Side-chain edits in a minibinder against a bacterial DUF2750 domain-containing protein

The target is a bacterial DUF2750 domain-containing protein with the sequence: MQVSPVYKPISKDLFLKVGLFKSMMYCGVLWGLYKDGWAMSRHQDDPIFPFWLSAAHAERYVKAYWPNYTVRKIDPKDFNNALLPTLQRLNVIPALYTAKGLKVKLTALQMSQFFFSSQTLHFI

The starting minibinder is: NLKKIYKAVMKDFMILFAKLIKKLKAAKSQKERDKVVEKLEELLDELDEFEKKYKKLAKEEELEEEEQ

Folding the sequences together gives this model.
Amino acid sequence: MQVSPVYKPISKDLFLKVGLFKSMMYCGVLWGLYKDGWAMSRHQDDPIFPFWLSAAHAERYVKAYWPNYTVRKIDPKDFNNALLPTLQRLNVIPALYTAKGLKVKLTALQMSQFFFSSQTLHFI
Amino acid sequence: NLKKIYKAVMKDFMILFAKLIKKLKAAKSQKERDKVVEKLEELLDELDEFEKKYKKLAKEEELEEEEQ
Repeated sequence: MQVSPVYKPISKDLFLKVGLFKSMMYCGVLWGLYKDGWAMSRHQDDPIFPFWLSAAHAERYVKAYWPNYTVRKIDPKDFNNALLPTLQRLNVIPALYTAKGLKVKLTALQMSQFFFSSQTLHFI
Repeated sequence: NLKKIYKAVMKDFMILFAKLIKKLKAAKSQKERDKVVEKLEELLDELDEFEKKYKKLAKEEELEEEEQ
């Protein structure tokens, strides 16, 4: 019987950050890069789907690295219900970027479980 | 008293995060929302640096107690 590290409980440190990110997503929107499909890239040989919580940060990134792509809003509900399942099937890793670069890298399953579960996390 | 310091600093971080989340909920424009997100991201970076320092110090303390 094999037990995958992916099924282990997350650390207390990550647990606190997950709650904060969940709160931020509840209050905002997500942003991706789009041209005839969503932008995908690689990070340490993993195929990734980059996304942002700030339209301004996504705009700076697209100008620097993805000419002819546009910043497009992603509704958090559509992200969880449609996009994350597709990313999981394709083995593409959703990657949350900040102004300073990649901040959170979780499998699509982990991201759905941690950020969009019905379980309420109240840190604040 | 490394654990006591950790708890106090984490409490301060949680208070600051709560204030910023309230501002995010109250934001009325995308520009204002982006500004609050920037501050939240900066605070997360500070938390990450603190966590790295704590983890390093806690490991050094554990090794000293076990070896000597």

All structures and binding outcomes described here are computed predictions, and none comes from an assay.

1. I21->V + D48->E + E51->I probably leaves the binder holding the target about as tightly as its parent, the best design so far, which is retained. On the binder's first helix, valine gives up the packing of I21 against target S23 and M24. On the second, E48 keeps the salt bridges to target K17 and K103, while I51 removes a negative charge near target D13. Gains and losses may cancel.

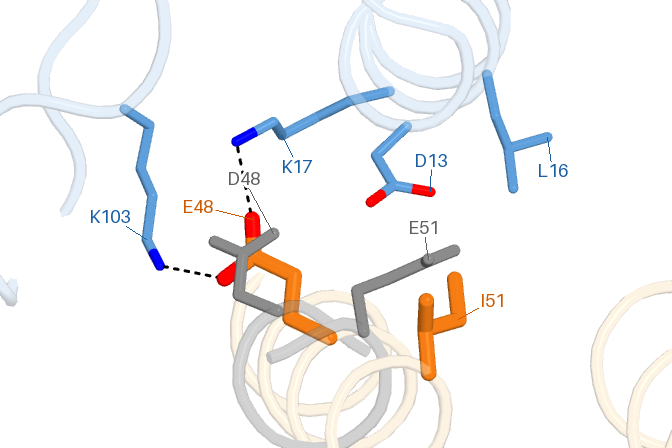
D48->E and E51->I with target D13, L16, K17 and K103; in the close-ups, old side chains are gray, new ones orange and target residues blue. Here and below, any dashes link polar atoms that lie close in one sampled model; the text goes by what most predictions agree on, which may be fewer bonds.

2. R33->I + D48->N is predicted to hurt binding severely, and the variant has no reliable pose. Binder R33 only grazes target C27 and G28, whereas D48 pairs with two target lysines. Asparagine has a similar shape but no charge, so lost salt bridges are a plausible cause, although the edits are not separated.

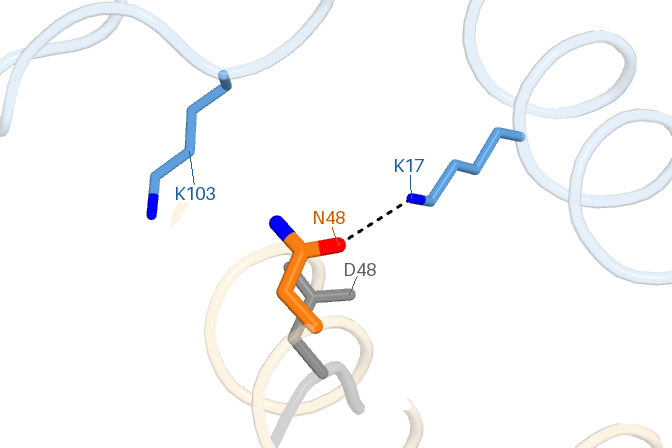
D48->N with target K17 and K103.

3. Against R33->Y + L40->V, the parent is expected to remain the better binder. The variant cannot be placed with confidence, so its contacts offer no explanation. Tyrosine puts a rigid ring beside target C27 and G28, and valine shortens the binder side chain that rests on target M24.

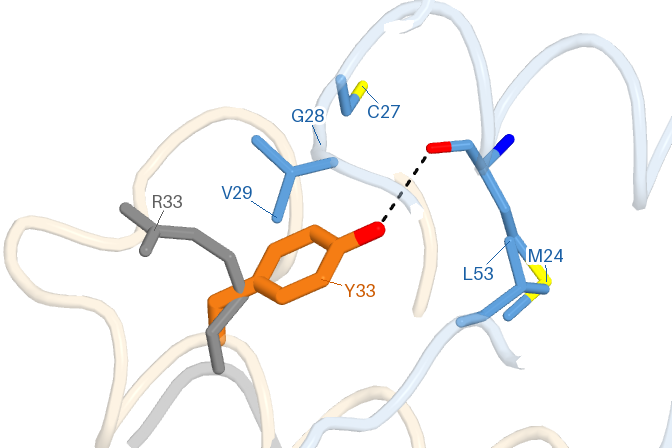
R33->Y with target M24, C27, G28, V29 and L53.

4. L40->V + D48->E probably leaves affinity about the same, and the parent stays. Binder V40 still meets target M24 and also reaches L20, while E48 preserves both salt bridges. Since valine is tolerated here, suspicion for the previous loss falls more on the tyrosine at binder position 33.

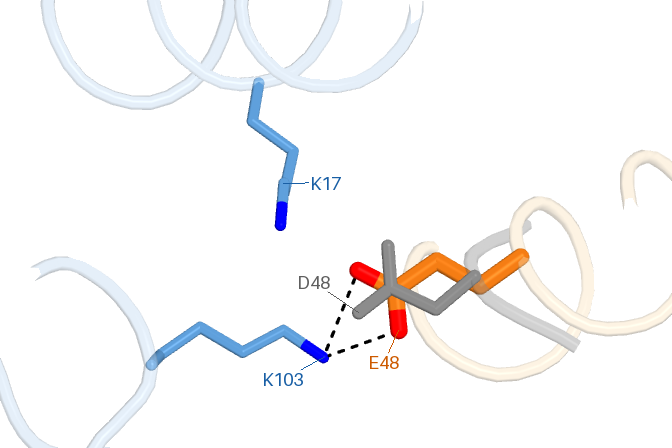
D48->E with target K17 and K103.

5. E41->Q + D48->F appears in the model to weaken binding greatly, leaving no dependable pose. In the parent, binder E41 hydrogen-bonds to target H57 and lies against T98. The variant neutralizes that residue and replaces the acid facing target K17 and K103 with an aromatic ring, presumably a poor exchange on a lysine-rich surface.

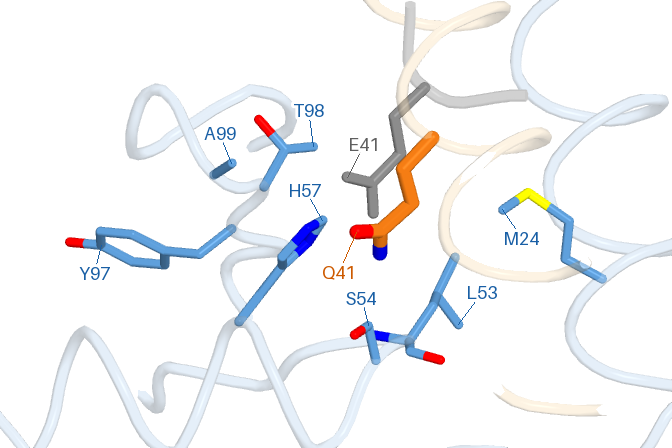
E41->Q with target M24, L53, S54, H57, Y97, T98 and A99.

6. With D48->E + E51->Q, the parent is roughly matched in predicted binding and is kept. Glutamate again maintains the salt bridges at binder position 48. Q51 removes the like charge near target D13 but only brushes D13 and L16, so relieving that repulsion seems insufficient in this setting.

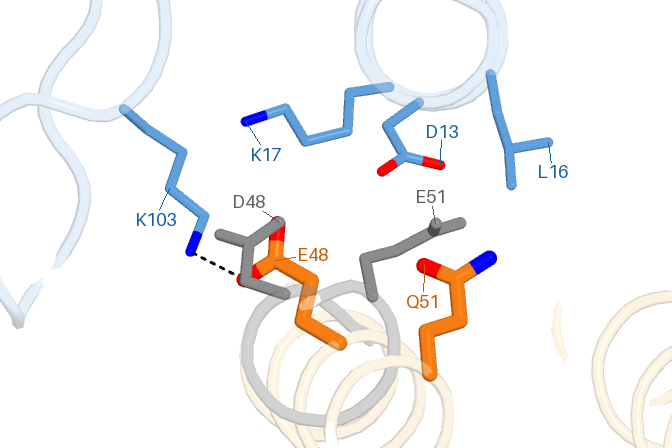
D48->E and E51->Q with target D13, L16, K17 and K103.

7. R33->F + L44->G probably leaves the binder holding the target less tightly, and no pose is well defined. Glycine removes the side chain that packs against target F21 and tends to destabilize a helix. Phenylalanine again places a ring near target C27 and G28. Either edit could account for the loss.

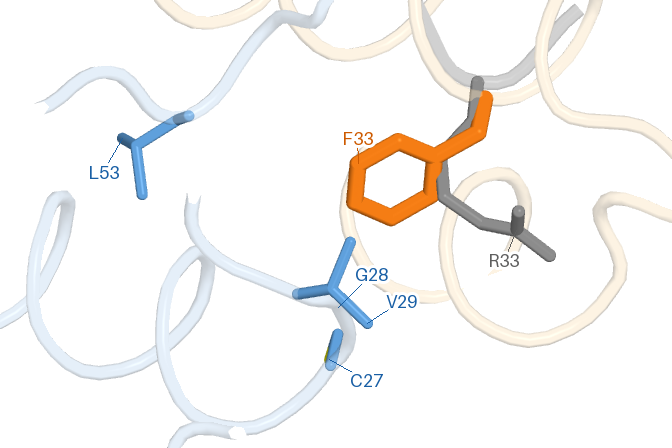
R33->F with target C27, G28, V29 and L53.

8. L44->I + E51->S is predicted to help binding, and this variant becomes the parent. Where binder L44 packs on target F21, isoleucine covers K17, L20 and F21. S51 makes no lasting contact but removes the acid near target D13, and binder D34 gains a hydrogen bond to target S54. Broader packing is an attractive explanation, since earlier removals of that acid brought no gain, but neither edit is tested alone.

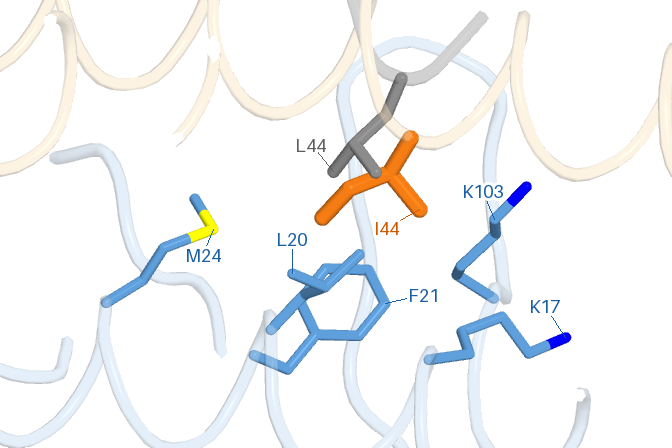
L44->I with target K17, L20, F21, M24 and K103.

9. F17->W + R33->N is expected to do about as well as the parent, and is not adopted. The larger ring at binder position 17 keeps target L20 and exchanges S23 for M24. N33 loses the hydrogen bond that arginine makes in this parent to the target C27 backbone, and merely skims nearby residues. Arginine thus appears replaceable, at least by a small polar residue in this combination.

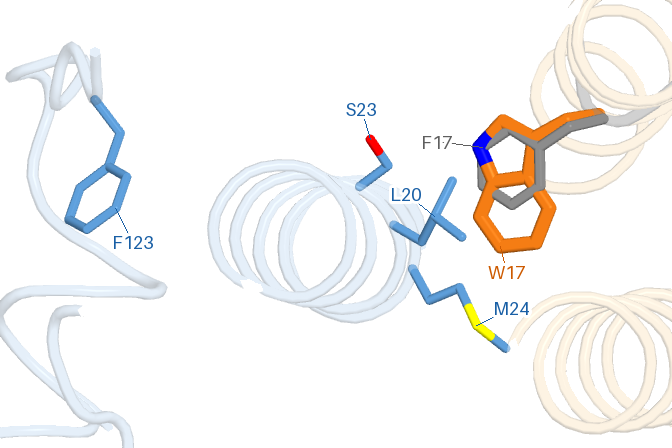
F17->W with target L20, S23, M24 and F123.

10. L40->F + E41->K probably leaves binding far weaker, with no trustworthy pose. Phenylalanine may crowd target M24, against which binder L40 already fits. Lysine reverses the charge of the residue that hydrogen-bonds to target H57, bringing a positive group toward the loop that carries target K100.

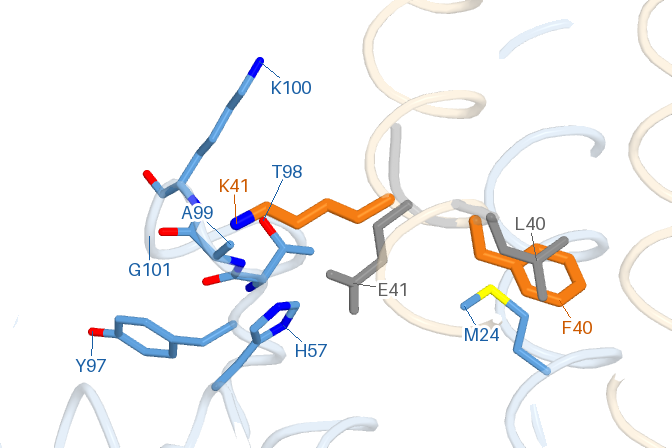
E41->K and L40->F, overlaid on the parent's pose, with target M24, H57, Y97, T98, A99, K100 and G101.

11. M14->F + E41->K is likewise predicted to hurt binding severely, and the pose is again uncertain. Binder M14 lies on target L20, where a rigid ring might fit less well than flexible methionine. However, K41 is shared with the preceding variant, making the charge reversal the more economical explanation for both.

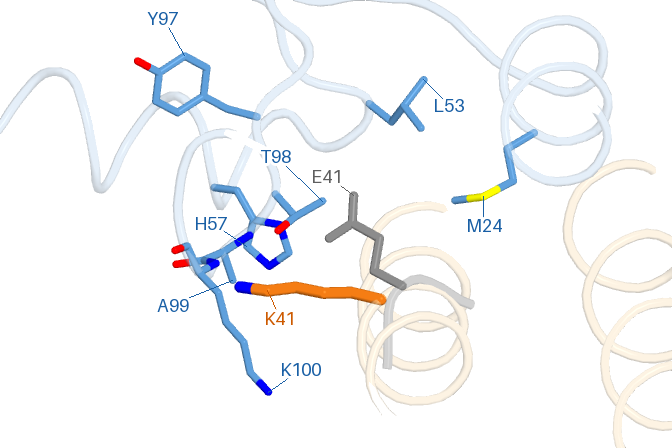
E41->K, overlaid on the parent's pose, with target M24, L53, H57, Y97, T98, A99 and K100.

12. Against I44->R + D45->V + K55->D, the parent is expected to be much the better binder. No convincing pose emerges, and each edit is a plausible cause. Arginine brings charge to the patch formed by target L20 and F21, valine cannot replace the salt bridges from binder D45 to target K100 and K103, and D55 puts an acid where lysine pairs with target D13.

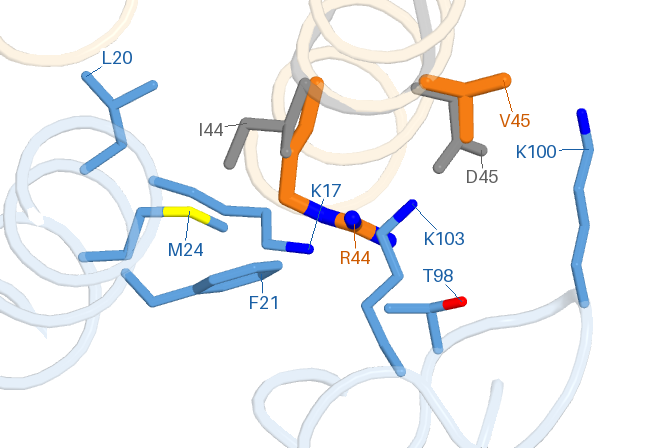
I44->R and D45->V, overlaid on the parent's pose, with target K17, L20, F21, M24, T98, K100 and K103.

13. L47->I + D48->E probably tightens binding, and both edits are carried forward. Binder L47 packs on target L16, whereas isoleucine spans L16 and L20. E48 retains the salt bridges to target K17 and K103. Because every earlier variant containing E48 was neutral, the added nonpolar contact is the likelier source of the gain, although the edits may act together.

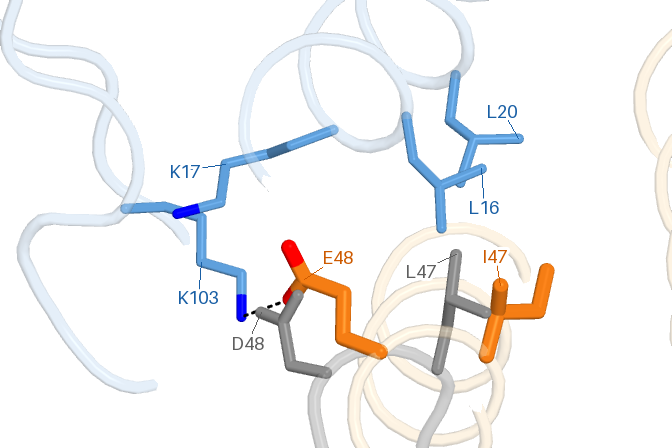
D48->E and L47->I with target L16, K17, L20 and K103.

14. E38->Q + E48->R appears in the model to hurt binding greatly. Binder position 38 makes only slight contact with target H57, before and after. R48, by contrast, loses both salt bridges and sets a positive charge beside target K103, while binder K55 loses its pairing with target D13. This supports the inference that position 48 needs an acid.

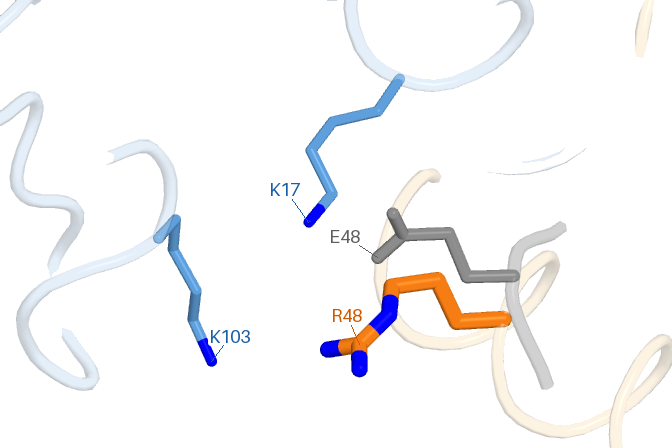
E48->R with target K17 and K103.

15. F17->Y + D34->E + V37->A is expected to fall far behind the parent, and the binder shifts on the target. Binder Y17 trades packing on target L20 and S23 for a hydrogen bond to the L20 backbone. The longer E34 keeps bonds to target S54 and the A55 backbone but loses that to A56. A37 all but abandons target M24, L53 and S54, and binder Q30 leaves target W31 and A55. Several anchors loosen together, so no single edit can be blamed.

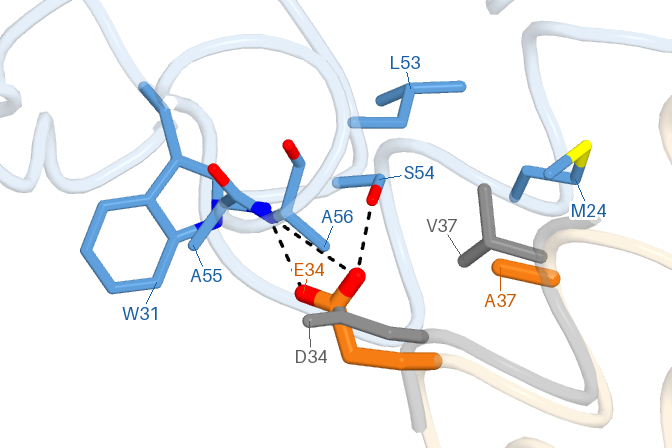
D34->E and V37->A with target M24, W31, L53, S54, A55 and A56.

16. I44->L + I47->L, which restores both original leucines, probably leaves binding far weaker. Binder L44 still packs on target L20 and F21 and adds M24, but L47 scarcely reaches L16 and L20, and binder V37 loses target M24. The contacts explain the size of the drop only partly. The result suggests that branching near the backbone, as in isoleucine, suits one or both positions.

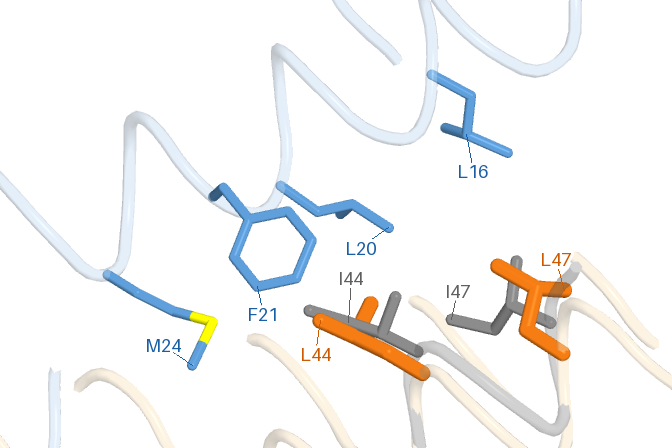
I44->L and I47->L with target L16, L20, F21 and M24.

17. I21->G + V37->I is predicted to hurt binding. Binder I37 keeps the same target partners as valine, namely M24, L53 and S54. Glycine, however, gives up the packing of binder I21 across target S23, M24 and C27, retaining only a trace of contact with C27. The exposed patch, perhaps with a less stable first helix, is the probable cause.

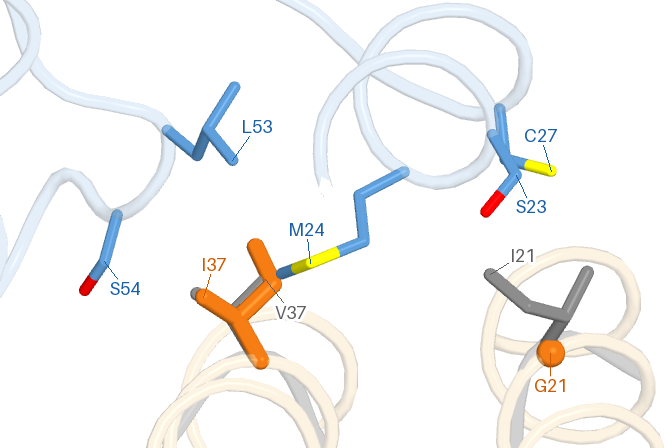
V37->I and I21->G with target S23, M24, C27, L53 and S54.

18. With I21->L + V37->I + S51->Q, the parent is outperformed in predicted binding, and this variant replaces it. Binder L21 and I37 keep their predecessors' partners, while binder F17 and L24 gain contact with target M24. Q51 reaches far enough to hydrogen-bond to target D13, which serine only brushes. Fuller enclosure of M24 and the new bond may both contribute, though glutamine made no such bond in variant 6 and so seems to depend on its surroundings.

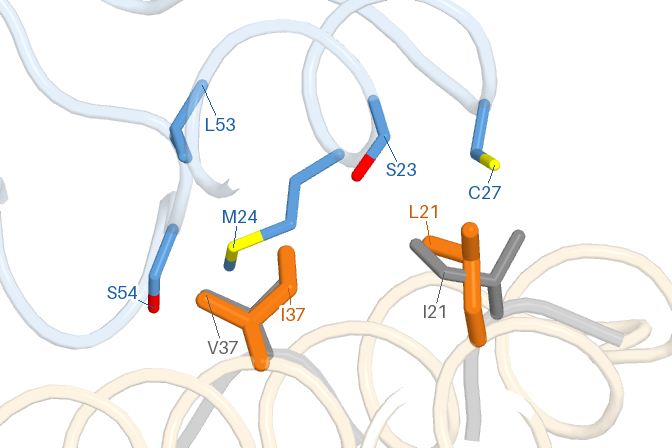
V37->I and I21->L with target S23, M24, C27, L53 and S54.

19. F17->L + L21->R probably leaves the binder holding the target far less tightly, and the parent stands. Binder L17 barely reaches target L20, where phenylalanine covers both L20 and M24. R21 hydrogen-bonds to target S23 and the backbone of G19 and L20, but forfeits leucine's packing, and binder M14 and I37 lose target L20 and M24, respectively. The polar contacts apparently cannot repay the lost nonpolar ones.

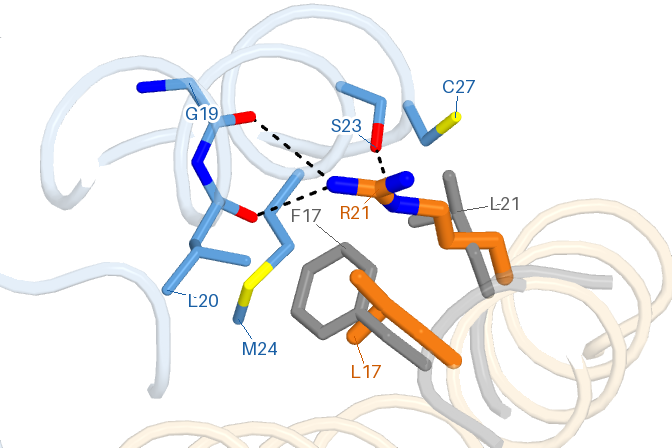
L21->R and F17->L with target G19, L20, S23, M24 and C27.

The best design overall is variant 18, which carries I21->L + V37->I + L44->I + L47->I + D48->E + E51->Q. It has a confidently modelled interface and is predicted to bind far better than the starting design.

Its sequence is: NLKKIYKAVMKDFMILFAKLLKKLKAAKSQKERDKVIEKLEELIDEIEEFQKKYKKLAKEEELEEEEQ

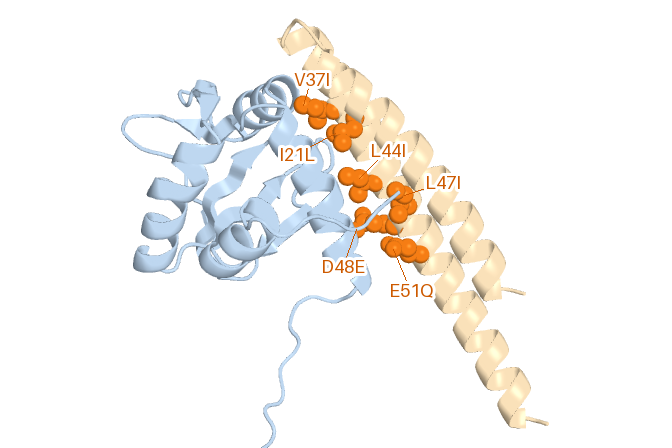
The final complex, with the target pale blue, the binder pale orange and side chains that differ from the start shown as orange spheres.

The predictions favor a binder that covers the target helix bearing L20, F21, M24 and C27 with nonpolar side chains. On the binder's first helix, this means M14, an aromatic residue at 17 (phenylalanine, or possibly tryptophan), and leucines at 21 and 24. On the second, it means isoleucine at 37 and 44 and a moderate aliphatic residue at 40. Isoleucine is also favored at 47, although its contacts are less evident in the final model.

Around this core, the predictions favor specific polar partners. Binder D34 bonds to target S54 and the backbone of A55 and A56, while glutamate is preferred at 41, beside target T98. Acids at binder positions 45 and 48 meet target K100, K103 and K17, and target D13 is served by binder Q51 and K55.

The changes to avoid, inferred mostly from combined edits, are neutralizing or reversing the acids at binder positions 41, 45 and 48, cutting core side chains down to glycine or alanine, putting arginine at 21 or 44, and placing bulky hydrophobic residues at 33. The modelled gains all come from modest edits that keep the core covered and the charges paired.